Scientist: This site mixes aromatic side chains, which favor being covered, with acidic loops, which need water or polar partners. How can an 88-residue minibinder satisfy both? The target is a bacterial Activator of Hsp90 ATPase homologue 1/2-like C-terminal domain-containing protein.

The target sequence is: MIKVQVTVNAPIQQVWESYNNPSEIQKWNFASEDWYCPHAESDFVVGGRFSSTMSAKDNSFSFDFSGHFTEIIPDEKLAYHIEDGRNVVVLFSTIGKETHIDCSFEPEHENPEALQQEGWQAILNNFKSYVENKS

The starting binder is: SLSEEEKRKILEEIVEEIKEMLERKEEKTEEIKEIEKELEEILKEKEIDEELVKRLKKTFYKILKLFKIKAGMVSPRLMKKFRELEKN

Backbone model:
């Protein structure tokens, strides 16, 4: 399992909502300004499907990130399987007035683990920036 | 602005990153061999212009597709190098 984490200066209910709301996911679910997320959808129940489209801004390349939820505990835990069967677990906890997010995911064998970690961490960092700059 | 020497250094860094990704493959398919050849041809170009950078990005996106790397999860460090090269 590869681990990434972030601390967000916002209450846990706001962080949970922003992490799981498809209209907000479109605003943060990419690692750098070279990409954007033109579409996100989810059936937010255990067994429900989710999908996000990730595209290069020059429109030369895109792909869908999809899977289904295996566990949902509001404000505490989100777990899902990616389409290729890899497990992801996202844990939310309160630290003072802030929210800590621990994300653990199974690595793919096609890519270096360091690059996978860098990408997933960058998305969490972008999520932090999005939430902290909403208001 | 970047000098031609600075542009060459960034180009070489990008190509080295891409080659490290390709080296993870135990078996080199014909597609991988073609990508390696294109990278060598890009390195031989004397002028680093917009068209060369587009060729390099297109080659890199072929790797992302071939290895099923999630485009939105690509390292920001590597993408920053592409942006630096494009702006000059």
């Amino acid at each position: 399992m590869i681990k990434v984490q972030v601390t967000v200066n916002a209450p846990i209910q706001q962080v949970w909502e922003s992490y799981n709301n498809p209209s907000e996911i479109q605003k943060w679910n990419f690692a750098s300004e070279d990409w954007y997320c033109p579409h996100a959808e989810s059936d937010f129940v255990v067994g429900g499907r989710f999908s996000s489209t990730m595209s290069a801004k020059d429109n030369s390349f895109s792909f869908d990130f999809s899977g289904h939820f295996t566990e949902i505990i509001p404000d505490e835990k989100l777990a899902y399987h990616i389409e290729d069967g890899r497990n992801v677990v996202v844990l939310f906890s309160t630290i003072g007035k802030e929210t800590h997010i621990d994300c653990s995911f199974e690595p793919e064998h096609e890519n270096p683990e360091a690059l996978q970690q860098e990408g997933w961490q960058a998305i969490l960092n972008n999520f932090k920036s999005y939430v902290e700059n909403k208001s | 602005s970047l000098s031609e020497e600075e542009k060459r250094k960034i180009l070489e860094e990008i190509v080295e990153e891409i080659k490290e990704m390709l080296e993870r493959k135990e078996e080199k398919t014909e597609e991988i061999k073609e990508i390696e050849k294109e990278l060598e041809e890009i390195l031989k170009e004397k002028e680093i212009d917009e068209e060369l950078v587009k060729r390099l990005k297109k080659t890199f996106y072929k790797i992302l597709k071939l290895f099923k790397i999630k485009a939105g999860m690509v390292s920001p460090r590597l993408m920053k190098k592409f942006r630096e090269l494009e702006k000059n």

Colleague: All structures and binding effects here are predicted, and none is measured. Initially, the binder's third helix covers target W35 and F61, the following loop reaches target F65 and W120, and the fourth helix pairs arginines with target E33, D34 and E118.

Scientist: How do L to F at position 64 and P to N at position 76 together affect recognition of the target?

Colleague: Predicted recognition suffers. Binder L64, in the third helix, rests against target W35 and F61, while P76 starts the fourth helix against target A31 and A122. The mutant has no reliable bound pose. A bulkier ring or the loss of proline's rigidity could be responsible. The starting design remains the current lead.

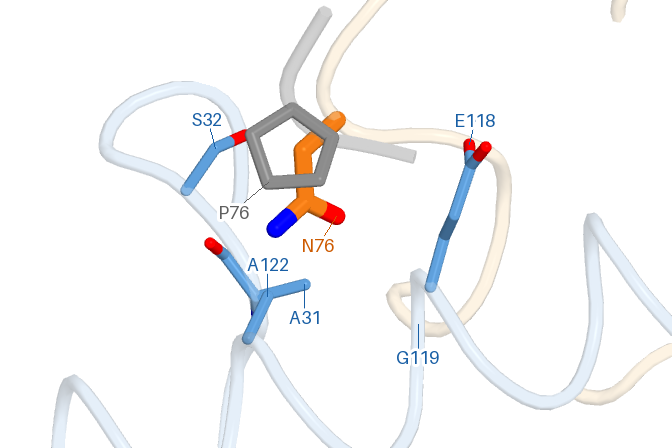
P to N at position 76, overlaid on the earlier pose, with the old side chain gray, the new one orange and target residues, including A31 and A122, blue. Throughout, dashed lines are the polar contacts of just the one model drawn; some don't hold up in repeat predictions, and the text doesn't count them.

Scientist: Consider F to A at position 67 with I to M at position 69. Do they raise, lower or preserve binding?

Colleague: They preserve predicted binding, and neither is kept. Binder position 67 only grazes target E110 with either side chain, and methionine in the loop meets target N111 as isoleucine does. Binder S75 gains contact with target L115, to no evident benefit.

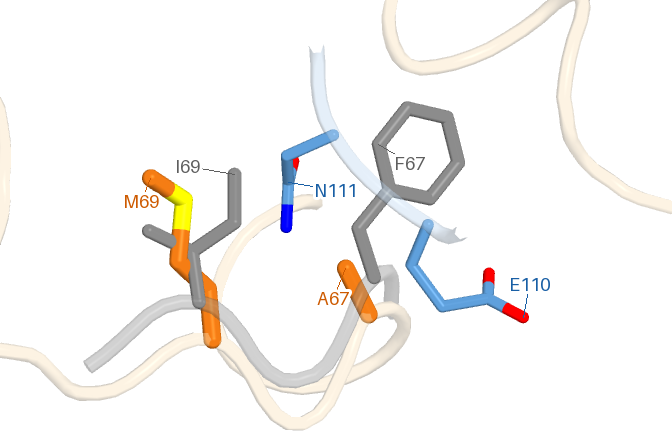
F to A at position 67 and I to M at position 69, beside target E110 and N111.

Scientist: What's the binding verdict on M to Y at position 73?

Colleague: Indifferent, with no real change predicted. This loop methionine lies against target F65, W120 and I123. Tyrosine retains those neighbors and adds target M54 and G119, but the broader contact brings no advantage, so the current lead stands.

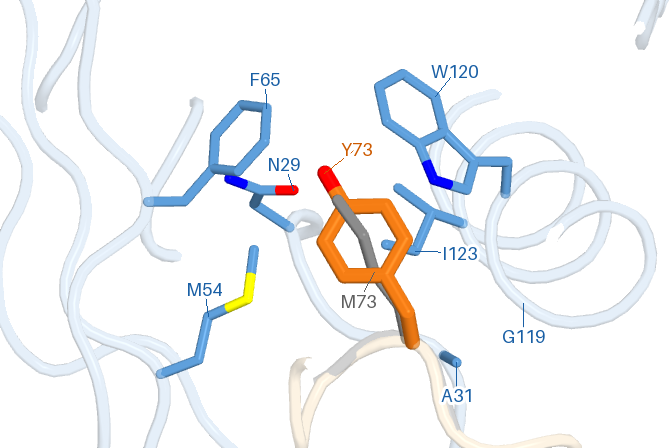
M to Y at position 73, among target M54, F65, G119, W120 and I123.

Scientist: After M to F at position 21, does the binder attach better?

Colleague: No, it is expected to attach about as before. Methionine in the first helix touches target L115, and phenylalanine also reaches target N111. A ring may gain little from that polar neighbor. Methionine stays.

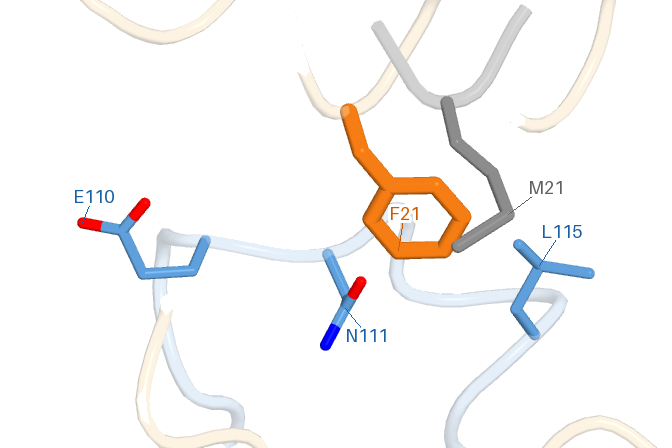
M to F at position 21, near target N111 and L115.

Scientist: What does L to M at position 64 do to recognition?

Colleague: Modelled recognition looks essentially the same. Both side chains lie against target W35 and F61, suggesting that a flexible hydrophobic residue of similar size can cover these rings equally well. Leucine is retained.

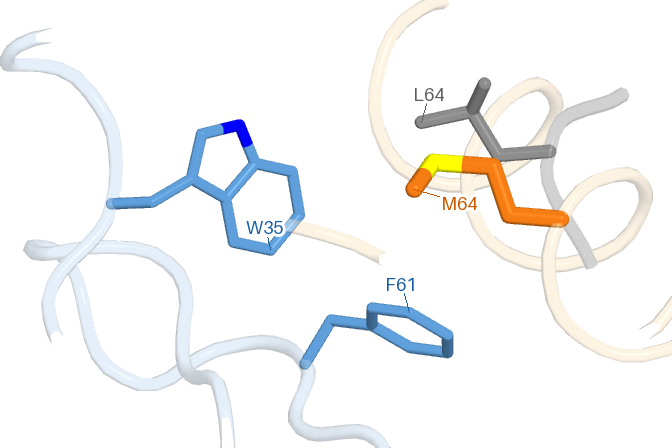
L to M at position 64, with target W35 and F61.

Scientist: Take R to W at position 24 with P to F at position 76. Which way does binding go?

Colleague: Predicted binding falls, and both are dropped. Binder R24 normally meets target N111 and P112, and binder P76 sits against two target alanines. With two large rings substituted, no dependable pose emerges. Both mutants lacking this proline fare worse, but each carries another mutation, so its role is unproven.

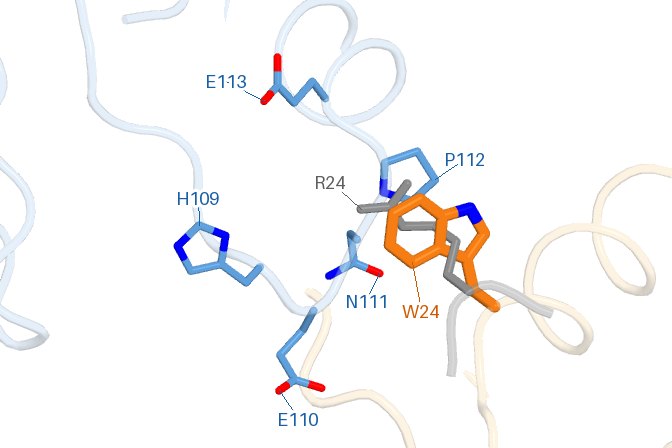
R to W at position 24, near target N111 and P112.

Scientist: What's the verdict on Y to D at position 61?

Colleague: Unfavorable, with weaker binding predicted. This third-helix tyrosine covers target W35, A56, S60 and F61, and the mutant cannot be placed with confidence. Aspartate probably covers too little and brings an unwelcome charge to the aromatic patch. Tyrosine stays.

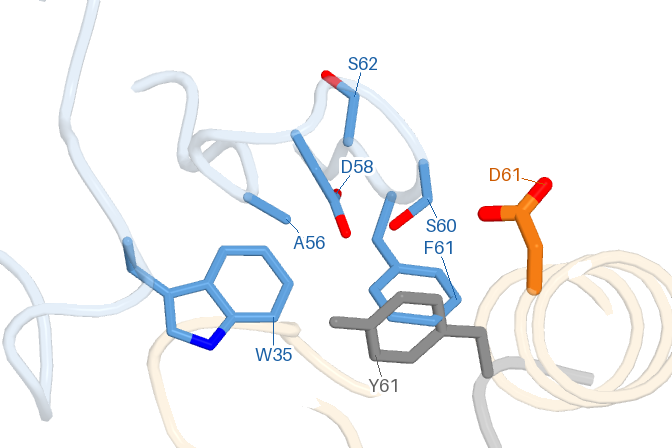
Y to D at position 61, with target W35, A56, S60 and F61.

Scientist: Does the binder attach better after I to G at position 69?

Colleague: Yes, it is predicted to attach better, and this mutant becomes the current lead. Isoleucine leans on target N111, whereas glycine only brushes that area. Its neighbors gain instead: binder F67 settles against target N111, the K68 backbone hydrogen-bonds to target E110, and K70 reaches target F61. Glycine's small size and backbone freedom may let the loop sit differently.

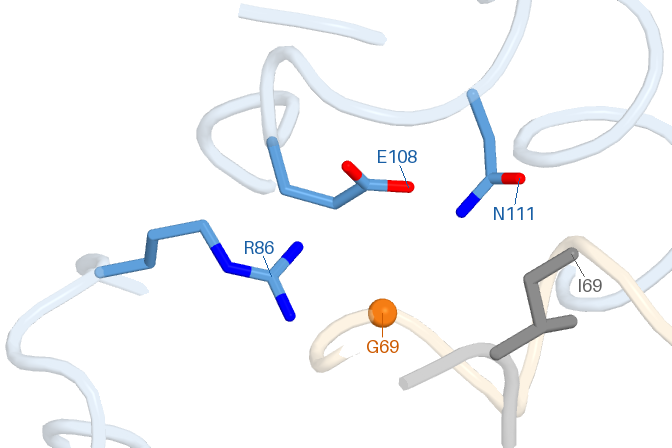
I to G at position 69, near target R86, E108 and N111.

Scientist: How does recognition respond to K to F at position 25 with F to Q at position 67?

Colleague: It looks essentially unchanged in the prediction. Binder position 25 gives up its salt bridge to target E110 and finds no lasting replacement. Binder Q67 hydrogen-bonds to target N111 and the E110 backbone. The binder's K70 backbone gains a bond to target R86, while the K68 bond and K70's contact with target F61 disappear. Gains and losses may cancel, and the pair is not adopted.

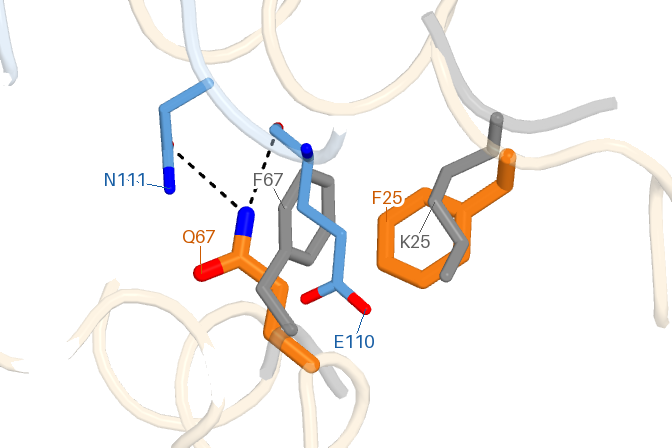
K to F at position 25 and F to Q at position 67, beside target E110 and N111.

Scientist: Consider F to Q at position 67 with M to Y at position 73. Is binding raised, lowered or preserved?

Colleague: Predicted binding rises greatly, and both join G69 in the current lead. Glutamine keeps phenylalanine's contact with target E110 and hydrogen-bonds to target N111. Binder M73 has no persistent contact in the glycine-containing design, but tyrosine lies against target L115, Q116, G119 and W120 and bonds to the Q116 backbone. Binder K70 gains a backbone bond to target R86 and a salt bridge to target E110, and binder V74 meets target F63, although the K68 bond and some packing are lost.

Scientist: Why does tyrosine fare differently this time?

Colleague: Its surroundings now include binder G69 and Q67, which may position it differently. Neither new mutation is isolated in this background, so the credit belongs to the pair.

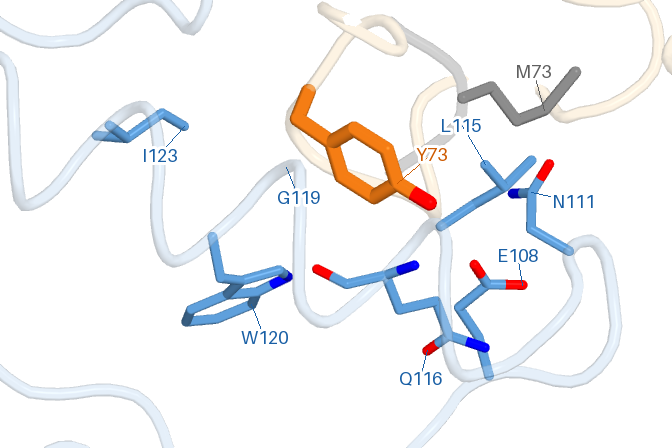
M to Y at position 73, with the old binder overlaid on the new pose, near target L115, Q116, G119 and W120.

Scientist: What's the binding verdict on L to N at position 64?

Colleague: Unfavorable, with far weaker binding expected. Leucine covers target W35 and F61, while asparagine yields no trustworthy pose. Given the earlier tolerance of methionine, the likely problem is a short polar amide against aromatic rings. Leucine stays.

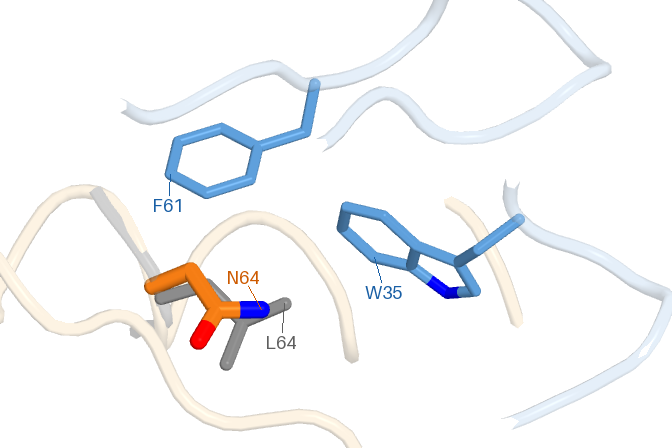
L to N at position 64, with target W35 and F61.

Scientist: After Q to L at position 67, is attachment better?

Colleague: No, predicted attachment is far worse, so glutamine stays. Leucine still touches target E110 but cannot hydrogen-bond to target N111 through its side chain. That bond seems important in the present arrangement, even though the starting design accepts phenylalanine or alanine here.

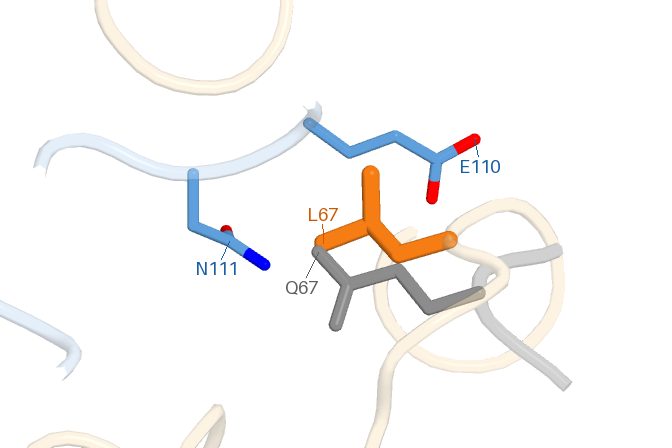
Q to L at position 67, beside target E110 and N111.

Scientist: What effect does Y to K at position 61 have on recognition?

Colleague: Computed recognition suffers severely. Tyrosine rests on target W35 and F61, and with lysine no convincing complex forms. Since both charges fare poorly here, the patch probably prefers a broad, uncharged surface. The current lead keeps tyrosine.

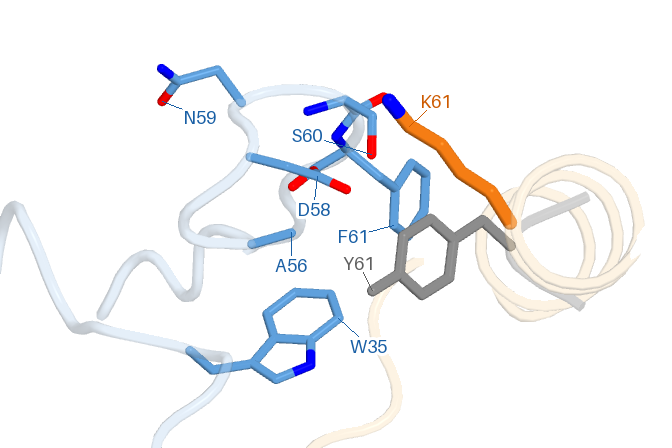
Y to K at position 61, overlaid on the earlier pose, near target W35, D58 and F61.

Scientist: Take K to R at position 65. Does it raise, lower or preserve binding?

Colleague: It preserves modelled binding. Either side chain reaches from the third helix to target F61, so arginine's flat charged group apparently adds nothing. Lysine remains.

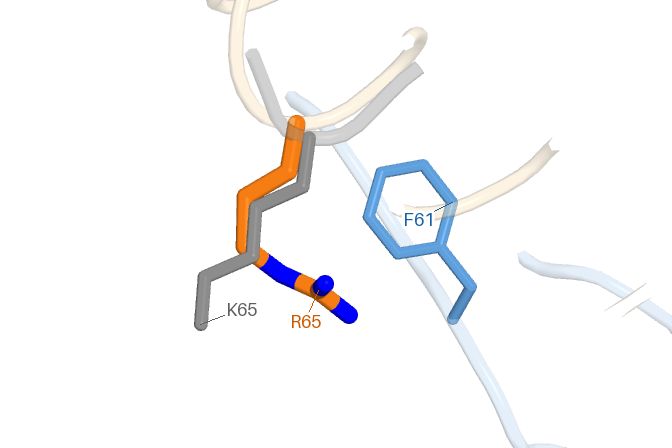
K to R at position 65, beside target F61.

Scientist: What's the verdict on L to I at position 78?

Colleague: Favorable, with stronger binding predicted, and isoleucine enters the current lead. Neither residue makes sustained contact with the target, so the contacts don't explain the gain. An effect on how the fourth helix sits is only a guess.

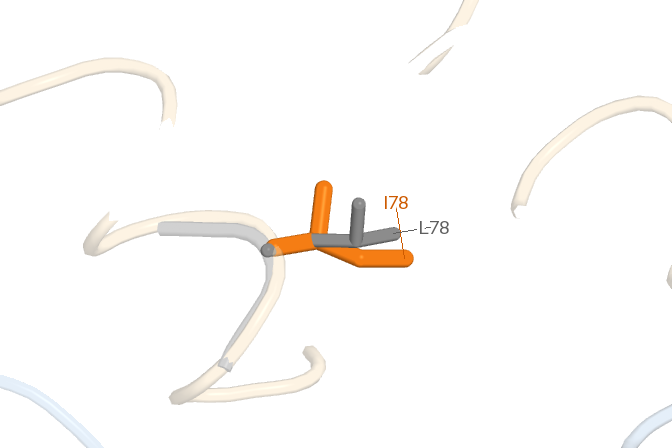
L to I at position 78, with no target residue close enough to draw.

Scientist: Does the binder attach better after I to L at position 35?

Colleague: No, it is predicted to attach less well, and isoleucine stays. Neither side chain at this second-helix position engages the target. Yet binder Y73 loses a hydrogen bond to the target's L115 backbone, and binder P76 loses contact with target G119. Altered internal packing may carry through to the interface.

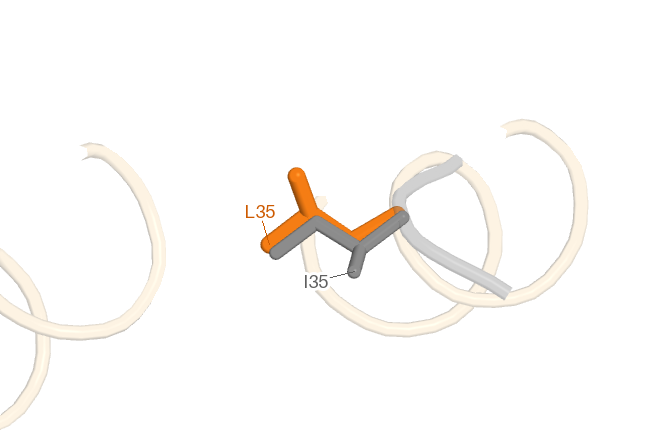
I to L at position 35, with no target residue close enough to draw.

Scientist: How does L to E at position 64 affect recognition?

Colleague: Predicted recognition suffers greatly, and the mutation is dropped. Glutamate touches target F61 as leucine does, probably at the cost of stripping water from its charge. Binder Y73 also loses its bonds to the target's L115 and Q116 backbones, and a new contact between binder P76 and target E118 does not compensate.

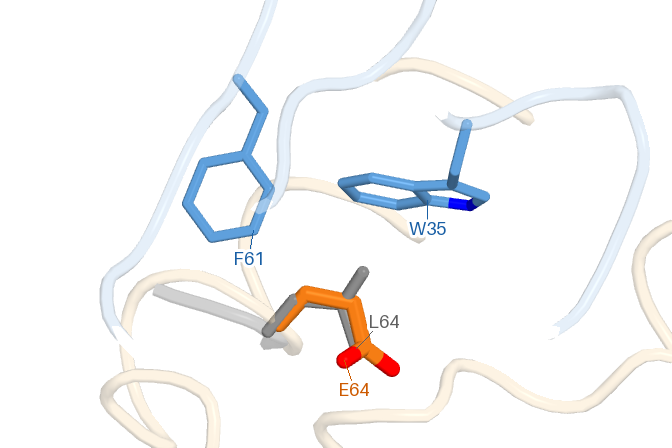
L to E at position 64, with target W35 and F61.

Scientist: Which design comes out best overall?

Colleague: The one combining F to Q at position 67, I to G at position 69, M to Y at position 73 and L to I at position 78. It is predicted to bind far better than the start, with a confidently modelled interface.

Its sequence is: SLSEEEKRKILEEIVEEIKEMLERKEEKTEEIKEIEKELEEILKEKEIDEELVKRLKKTFYKILKLQKGKAGYVSPRIMKKFRELEKN

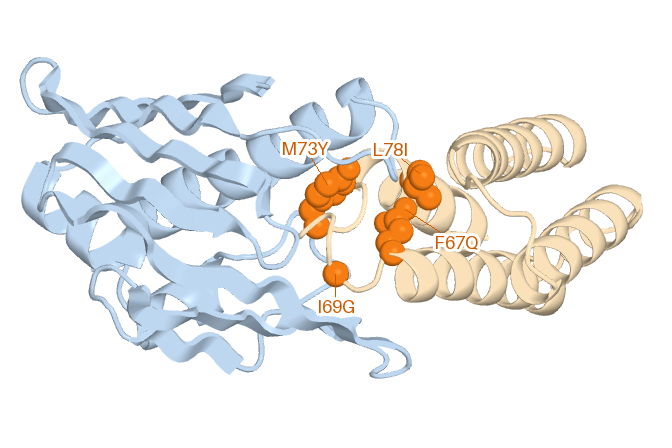
The whole final complex, with the target pale blue, the binder pale orange and side chains that differ from the start as orange spheres.

Scientist: So what does this target want from a binder?

Colleague: The predictions favor uncharged cover for the patch around target W35 and F61, with tyrosine at binder position 61 and leucine at 64, where methionine also serves in the starting design. They favor glycine at 69, together with glutamine at 67 bonding to target N111 and tyrosine at 73 lying against target W120 and bonding to the nearby helix backbone. Away from the interface, they prefer isoleucine to leucine at binder positions 35 and 78.

Binder K25, K70, R77 and R83 pair with the target's acidic residues, though their individual worth is untested. Replacing binder P76 looks risky, on evidence from paired mutations only. The clearest things to avoid for predicted binding are a charge at 61, a polar or acidic side chain at 64, and losing the hydrogen-bonding amide at 67 once G69 and Y73 are in place.